Mutations in a minibinder against a Methanomicrobiales plasmid stabilization protein

The target was a plasmid stabilization protein from Methanomicrobiales, or possibly one domain of it. Its binding site was mostly helical, with a short stretch of strand alongside.

Target sequence: MTEFQIIYSNKAKRNLKKIPLPIAQEIIRAIHELKSNPWSHVQKLEGSEKAPFHSLQVGGYRAILSIQNNKLIVYVVEVGPRKTIYRKY

Starting binder, 89 residues: MSLMEKLIKNLKWLLKDEDISDKEFKKQVEEVGKKYYGAKTKKEVEKALKELRKIFEKESKKYGEELMVAFDIMAEYFKKEAEKEEAKQ

This is the structural model for those sequences.
Amino acid sequence: MTEFQIIYSNKAKRNLKKIPLPIAQEIIRAIHELKSNPWSHVQKLEGSEKAPFHSLQVGGYRAILSIQNNKLIVYVVEVGPRKTIYRKY
Amino acid sequence: MSLMEKLIKNLKWLLKDEDISDKEFKKQVEEVGKKYYGAKTKKEVEKALKELRKIFEKESKKYGEELMVAFDIMAEYFKKEAEKEEAKQ
């Protein structure tokens, strides 16, 4: 079974530090689950001018992901409230 | 549940999900938990977190940098909780 490496951007780390711990833990666990199956529970975001992004929804929050299959990397770009993140992407 | 008990519980989650079987790593984490059991002040919690961080940094090269991300997020939360407890005095 191929396993992906999870990498968090500095922005995503700062985002998570401001989120209440129980919710931040749920988000971290959901992202950790992507190591064995990065395509489970993610949605492709349309409308990106450059590279396709994916999102992972956890409660009222979303994590924006750059899934780099050729490198076996899930790059966590940012995490934020569902409504706010949607407007950017 | 006390702040230190919550901290150790969260660290145990990390140790399980990474298939970490290193007895010395787990023993070192438990020893810090005992040493700082009952920590109440921000200063005491920060001392515990500094010792834990050194242990996790040593192991992160083996288990992946995401281990340090999860640790740092939890550490920030518990530092803030200790600050709140001191402010209630």
């Amino acid at each position: 079974m191929t396993e992906f490496q999870i990498i968090y951007s500095n922005k995503a780390k700062r985002n998570l530090k401001k989120i209440p711990l129980p919710i931040a833990q749920e988000i971290i666990r959901a992202i950790h689950e992507l190591k064995s199956n990065p395509w489970s529970h993610v949605q492709k975001l349309e409308g990106s001018e450059k590279a396709p992004f994916h999102s992972l929804q956890v409660g009222g929050y979303r994590a924006i992901l750059s899934i780099q299959n050729n490198k076996l990397i899930v790059y966590v770009v940012e995490v934020g409230p569902r409504k706010t993140i949607y407007r950017k992407y | 549940m006390s702040l230190m008990e919550k901290l150790i519980k969260n660290l145990k989650w990390l140790l399980k999900d990474e298939d970490i079987s290193d007895k010395e790593f787990k023993k070192q984490v438990e020893e810090v938990g005992k040493k700082y059991y009952g920590a109440k002040t921000k200063k005491e919690v920060e001392k515990a977190l500094k010792e834990l961080r050194k242990i996790f940094e040593k192991e992160s090269k083996k288990y992946g940098e995401e281990l340090m991300v999860a640790f740092d997020i939890m550490a920030e939360y518990f530092k803030k909780e200790a600050e709140k407890e001191e402010a209630k005095q």

On the target, the strand supplied Ile6, Ile7 and Tyr8. The helices supplied hydrophobic Leu16, Leu21, Ala24 and Ile28, polar Gln25 and His32, and basic Lys13, Lys17, Arg29 and Lys35. The binder faced them with helices 1 and 4. All structures and binding changes here were computed, not measured.

The first candidate carried N10Q+D17A+Y77I. In the starting binder, Asn10 on helix 1 hydrogen bonded to target Gln25, Asp17 grazed target His32, and Tyr77 on helix 4 rested against target Leu21. The combination was strongly disfavored by the calculation and was dropped. The binder could not be placed reliably, so there were no contacts to show which mutation was responsible.

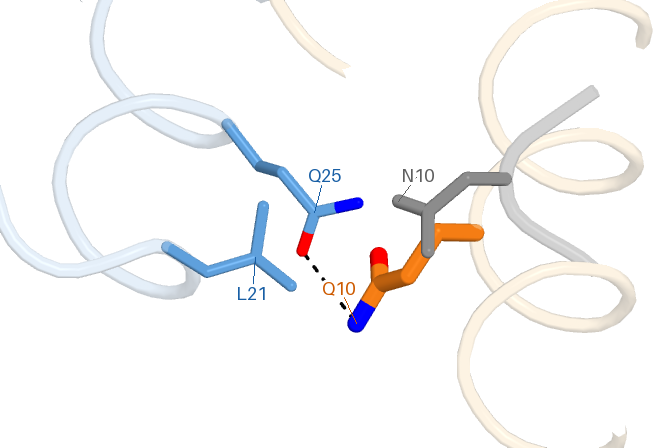
N10Q near target Leu21 and Gln25, with the old side chain in gray, the new one in orange and target residues in blue. In every panel, a dashed line is a polar contact in that particular model; the text counts only contacts that most of the models share.

Next came E18T+V69I+I73D. Binder Glu18 brushed target His32, while on helix 4, Val69 lay against target Tyr8 and Lys13, and Ile73 against target Leu16 and Ile28. Predicted affinity decreased sharply from the start. No dependable pose emerged, but I73D was a plausible culprit, since burying a carboxylate among hydrophobic side chains strips it of water without supplying a partner.

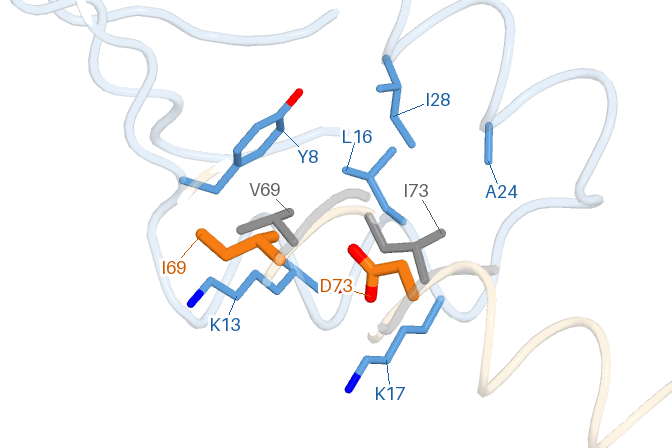
I73D and V69I laid onto the earlier design's pose, near target Tyr8, Lys13, Leu16 and Ile28.

W13D+V69R+Y77F replaced binder Trp13, which leaned on target Arg29, Val69, beside target Tyr8 and Lys13, and Tyr77, on target Leu21. It was predicted to diminish binding greatly relative to the start. Again the pose was uncertain. A long, positive arginine may have been a poor neighbor for target Lys13, though its effect could not be separated from the other two.

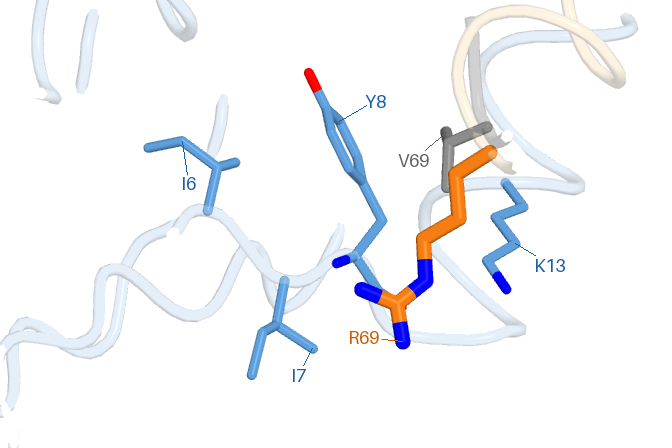
V69R laid onto the earlier design's pose, near target Ile6, Ile7, Tyr8 and Lys13.

I73V alone trimmed one carbon from the helix 4 isoleucine that met target Leu16 and Ile28. Predicted affinity increased greatly, and this became the best design so far. Valine kept both partners, so the contacts did not explain the gain. Perhaps the smaller side chain let the helix settle more comfortably while remaining hydrophobic, which the earlier aspartate was not.

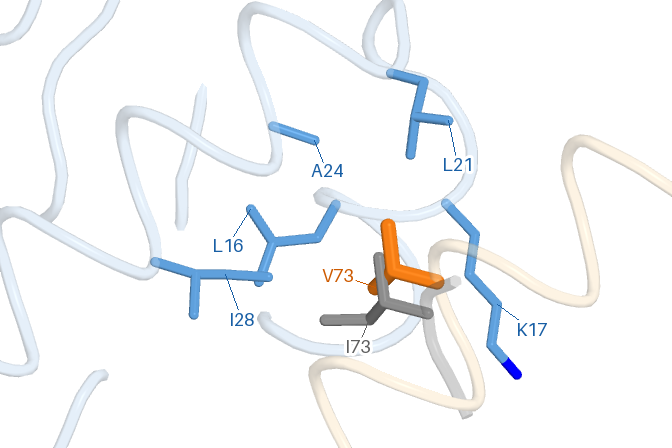
I73V among target Leu16, Lys17, Leu21, Ala24 and Ile28.

On that background, W13K replaced the helix 1 tryptophan, which by now only skimmed target Arg29. The mutation was predicted to boost binding and was carried forward with I73V. The new lysine sat near the like charge of target Arg29, hardly an advantage in itself. However, binder Glu18 and Asp19 gained hydrogen bonds to target His32, suggesting that removing the bulky ring let the end of helix 1 and the following loop engage.

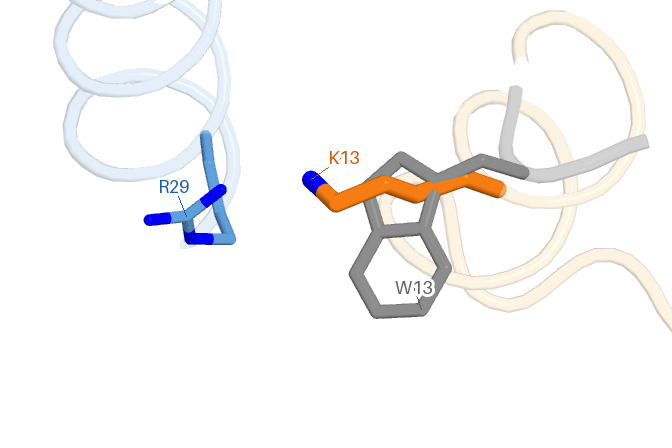
W13K beside target Arg29.

E18I+D72E+M74V came next. Binder Glu18 lay against target His32 with both backbone and side-chain hydrogen bonds. On helix 4, Asp72 had only marginal contact with target Lys17, as did Met74 with target Leu21 and Gln25. The set was favored by the calculation, and all three joined I73V and W13K in the best design so far.

Binder Ile18 kept the backbone bond and the packing with target His32, while Glu72 and Val74 stayed peripheral. Elsewhere, binder Glu66 settled against target His32 and Ala70 against target Ile28, and binder Asn10 lost its bond to target Gln25. Closer seating of helix 4 may have helped, but no single mutation could take the credit.

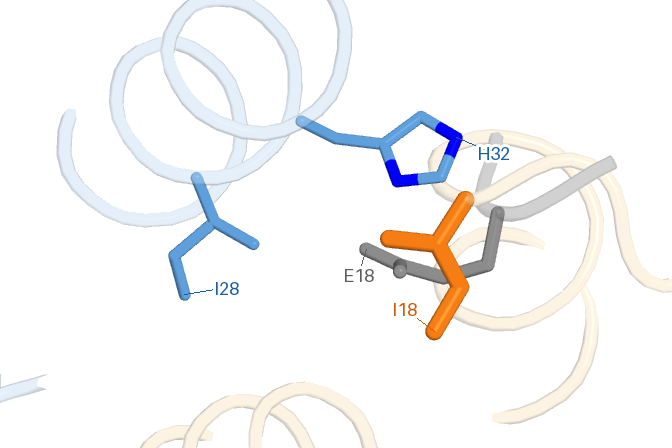
E18I beside target Ile28 and His32.

A70F put an aromatic ring on helix 4 where the alanine's methyl group met target Ile28. Predicted affinity decreased, and alanine stayed. The phenylalanine reached target Tyr8 as well as Ile28, but binder Glu65 lost a salt bridge to target Lys13, and binder Glu66 lost its packing against target His32. The ring probably pushed the neighboring turn of helix out of place, costing more than it added.

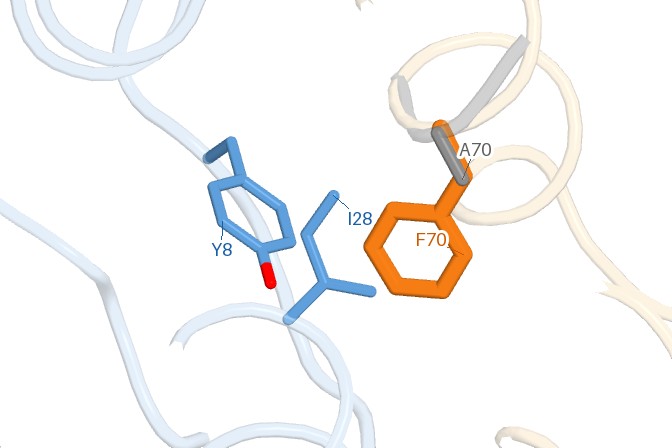
A70F beside target Tyr8 and Ile28.

E76K reversed the charge of a helix 4 glutamate that lay along target Lys17. Predicted binding was essentially unchanged, and the mutation was not kept. The lysine lay against the same residue, and binder Asn10 regained its bond to target Gln25. The glutamate had formed no salt bridge, so this contact probably depended on the aliphatic stretch that both side chains share.

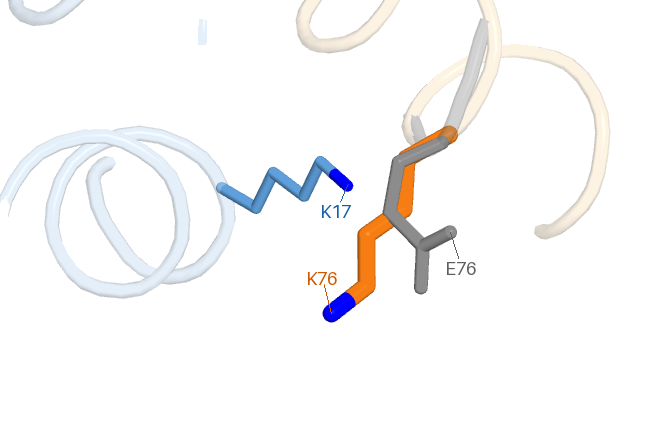
E76K beside target Lys17.

E65K made the same reversal at binder Glu65, the helix 4 residue salt-bridged to target Lys13. The calculation showed no real preference, so glutamate remained. The lysine gave up the bridge and only brushed target Ile7. That ion pair apparently contributed little, as often happens when water competes for both charges.

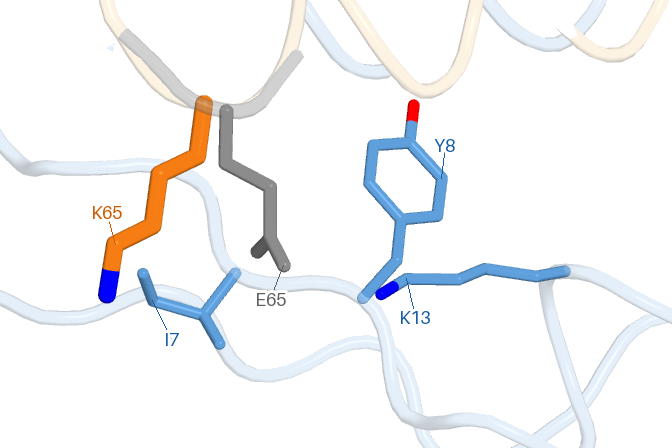
E65K near target Ile7, Tyr8 and Lys13.

One position along, E66R replaced a glutamate that rested on target His32, hydrogen bonded to it, and formed a salt bridge with target Lys35. This was predicted to diminish binding and was set aside. Arginine still touched target Lys35, but now brought like charges together, and the bond to target His32 was gone. Unlike its neighbor, binder Glu66 seemed to need its carboxylate, which served two partners at once.

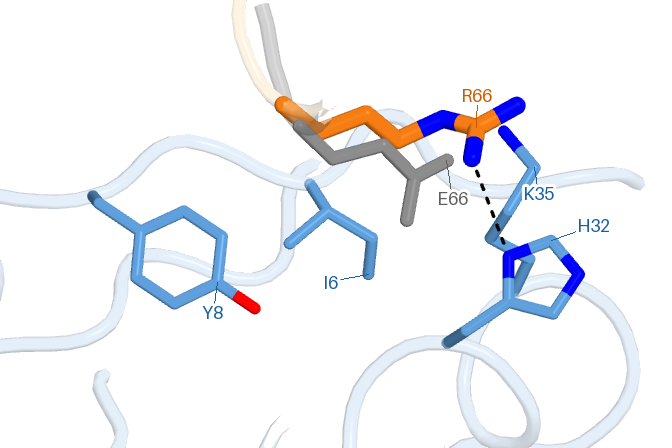
E66R near target Ile6, Tyr8, His32 and Lys35.

In N10F+D19H+A70L, the binder residues replaced were Asn10, at the fringe of target Leu21 and Gln25, loop residue Asp19, hydrogen bonded to target His32, and Ala70, against target Ile28. Predicted affinity fell far below that of the best design so far. The phenylalanine made fuller contact with both its neighbors, but the histidine lost the loop's hydrogen bond. Leucine still met target Ile28, while binder Val73 lost that contact and Glu66 lost its packing with target His32. Crowding at position 70 would fit the A70F result, although the other mutations may have contributed.

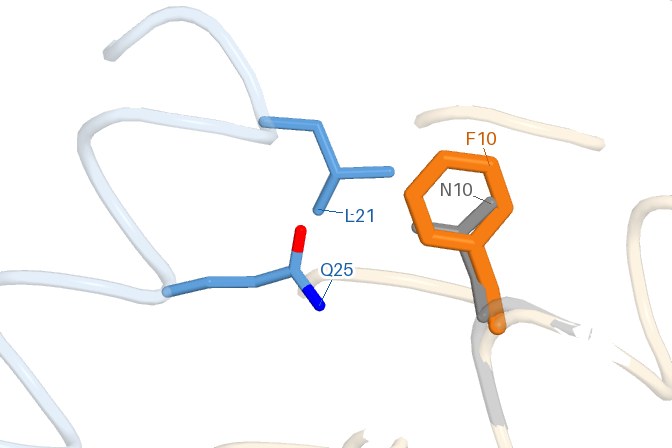
N10F beside target Leu21 and Gln25.

I18Y+E65W+E66H changed binder Ile18 and Glu66, which both held target His32, along with Glu65. Binder Glu65 and Glu66 had also paired with target Lys13 and Lys35, respectively. The calculation heavily disfavored this candidate. Tyrosine touched target His32 without the backbone bond, tryptophan found no stable partner, and histidine kept the bond to target His32 but not the salt bridge. Binder Asp19 lost its hydrogen bond too, so the cost likely reflected several polar losses together.

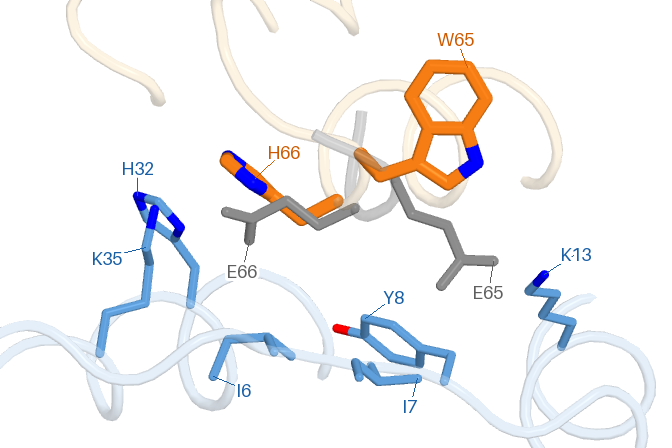
E66H and E65W near target Ile6, Ile7, Tyr8, Lys13, His32 and Lys35.

K13N+I18T+A70F altered the binder's own Lys13, which grazed target Gln25, plus Ile18 on target His32 and Ala70 on target Ile28. It was predicted to diminish binding severely. Asparagine made no lasting contact, while threonine and phenylalanine stayed against the old partners. Binder positions 18 and 19 both lost their hydrogen bonds to target His32, and the losses at binder Glu65 and Glu66 seen with A70F alone recurred. Disruption at the end of helix 1 may have compounded the crowding on helix 4.

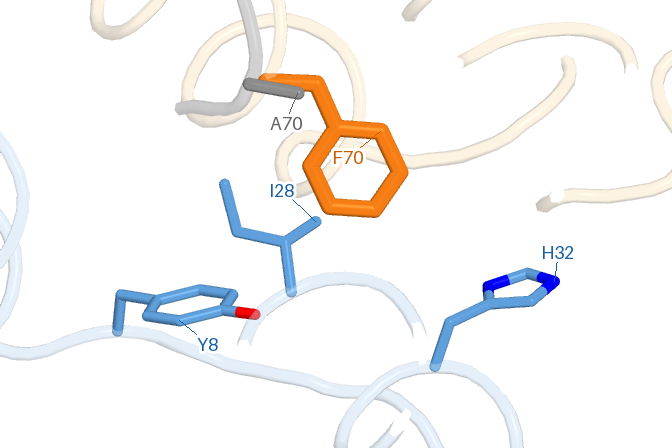
A70F near target Tyr8, Ile28 and His32.

N10H changed only the helix 1 asparagine that lightly touched target Leu21 and Gln25. Predicted affinity held about level, and asparagine was retained. Histidine lay against target Leu21 and made a backbone hydrogen bond with target Gln25. Extra contact here seemed to be worth little, consistent with the bond to target Gln25 appearing in both neutral and disfavored candidates.

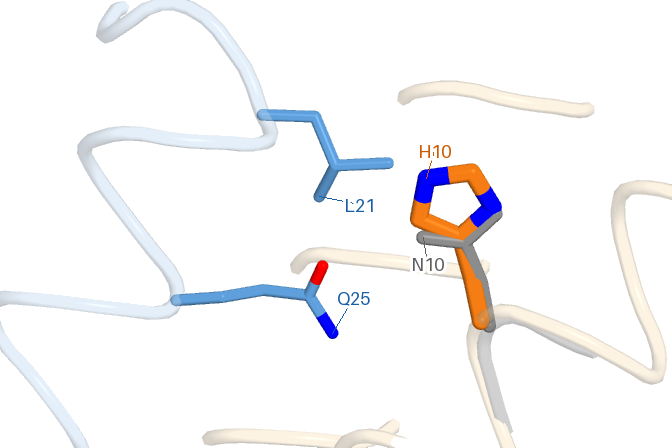
N10H beside target Leu21 and Gln25.

V74R replaced the helix 4 valine that also skirted target Leu21 and Gln25. The calculation was indifferent, and valine stayed. Arginine extended to lie against target Gln25, and binder Asn10 recovered its hydrogen bond there. Tolerance of such a different side chain suggested an edge position with room toward solvent.

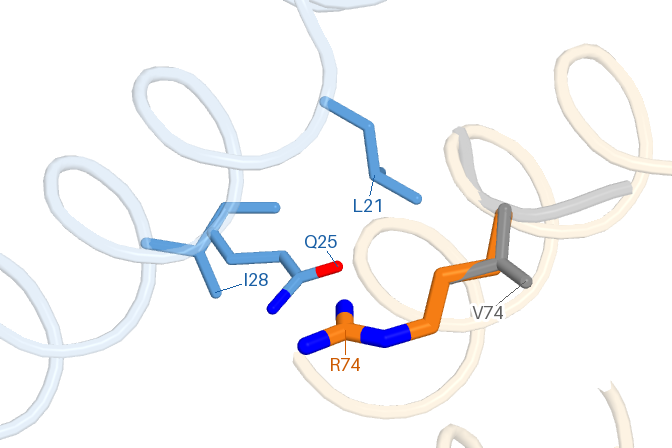
V74R near target Leu21, Gln25 and Ile28.

Y77I, seen earlier in combination, now singly replaced the helix 4 tyrosine resting on target Leu21. It was disfavored by the calculation relative to the best design so far. Isoleucine still touched that leucine, and binder Asn10 gained contact with it and a backbone bond with target Gln25. The contacts gave no clear explanation, but a broad ring may have covered the leucine better than a short, branched chain.

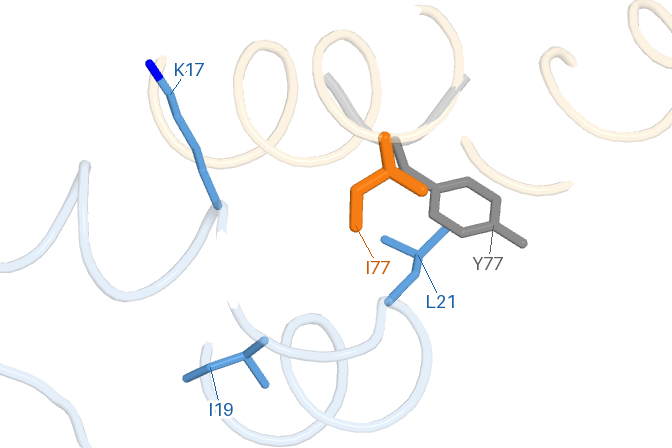
Y77I near target Lys17, Ile19 and Leu21.

N10W+D19S+E66L changed binder Asn10, on the margin of target Leu21 and Gln25, Asp19, bonded to target His32, and Glu66, linked to target His32 and Lys35. Predicted affinity decreased steeply. Tryptophan spread over target Leu21, Pro22 and Gln25, and serine preserved the loop's hydrogen bond. Leucine touched target Tyr8 and His32 but could make neither of the glutamate's polar interactions. That loss was a likely contributor given E66R, though it was not isolated here.

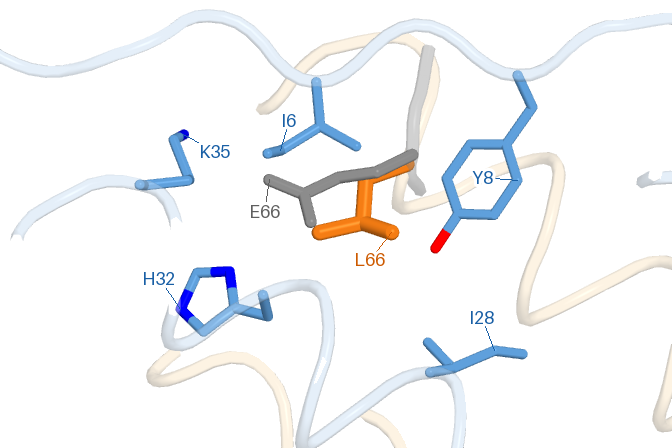
E66L near target Ile6, Tyr8, Ile28, His32 and Lys35.

The best design overall carried W13K+E18I+D72E+I73V+M74V. It had a confidently modelled interface and was strongly favored over the start by the calculation.

Final sequence: MSLMEKLIKNLKKLLKDIDISDKEFKKQVEEVGKKYYGAKTKKEVEKALKELRKIFEKESKKYGEELMVAFEVVAEYFKKEAEKEEAKQ

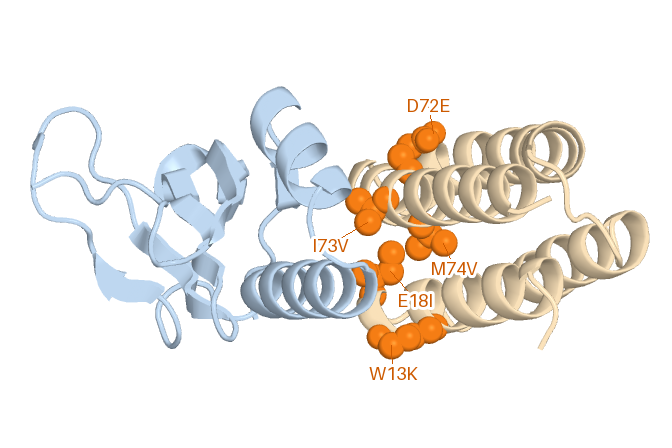
The final complex, with the target in pale blue, the binder in pale orange and side chains that differ from the start as orange spheres.

For this target, the predictions favored a compact hydrophobic face on binder helix 4: Val69 against target Tyr8 and Lys13, Ala70 against target Ile28, and Val73 against target Leu16 and Ile28. Valine in place of isoleucine at binder position 73 gave the largest predicted gain, while at 77, over target Leu21, tyrosine was preferred to isoleucine. They also favored polar contacts around target His32, with a backbone hydrogen bond at binder position 18, a hydrogen-bonding residue such as aspartate at 19, and a glutamate at 66 that also reached target Lys35. At binder position 13, lysine was preferred to tryptophan.

The clearest things to avoid in the binder were bulk at 70 and loss of the carboxylate at 66. Charged residues at 69 or 73 also looked risky, although they appeared only in combinations. Single mutations at binder positions 10, 65, 74 and 76 left predicted binding about the same, so the predictions gave more weight to a close central fit than to extra contacts at the edges.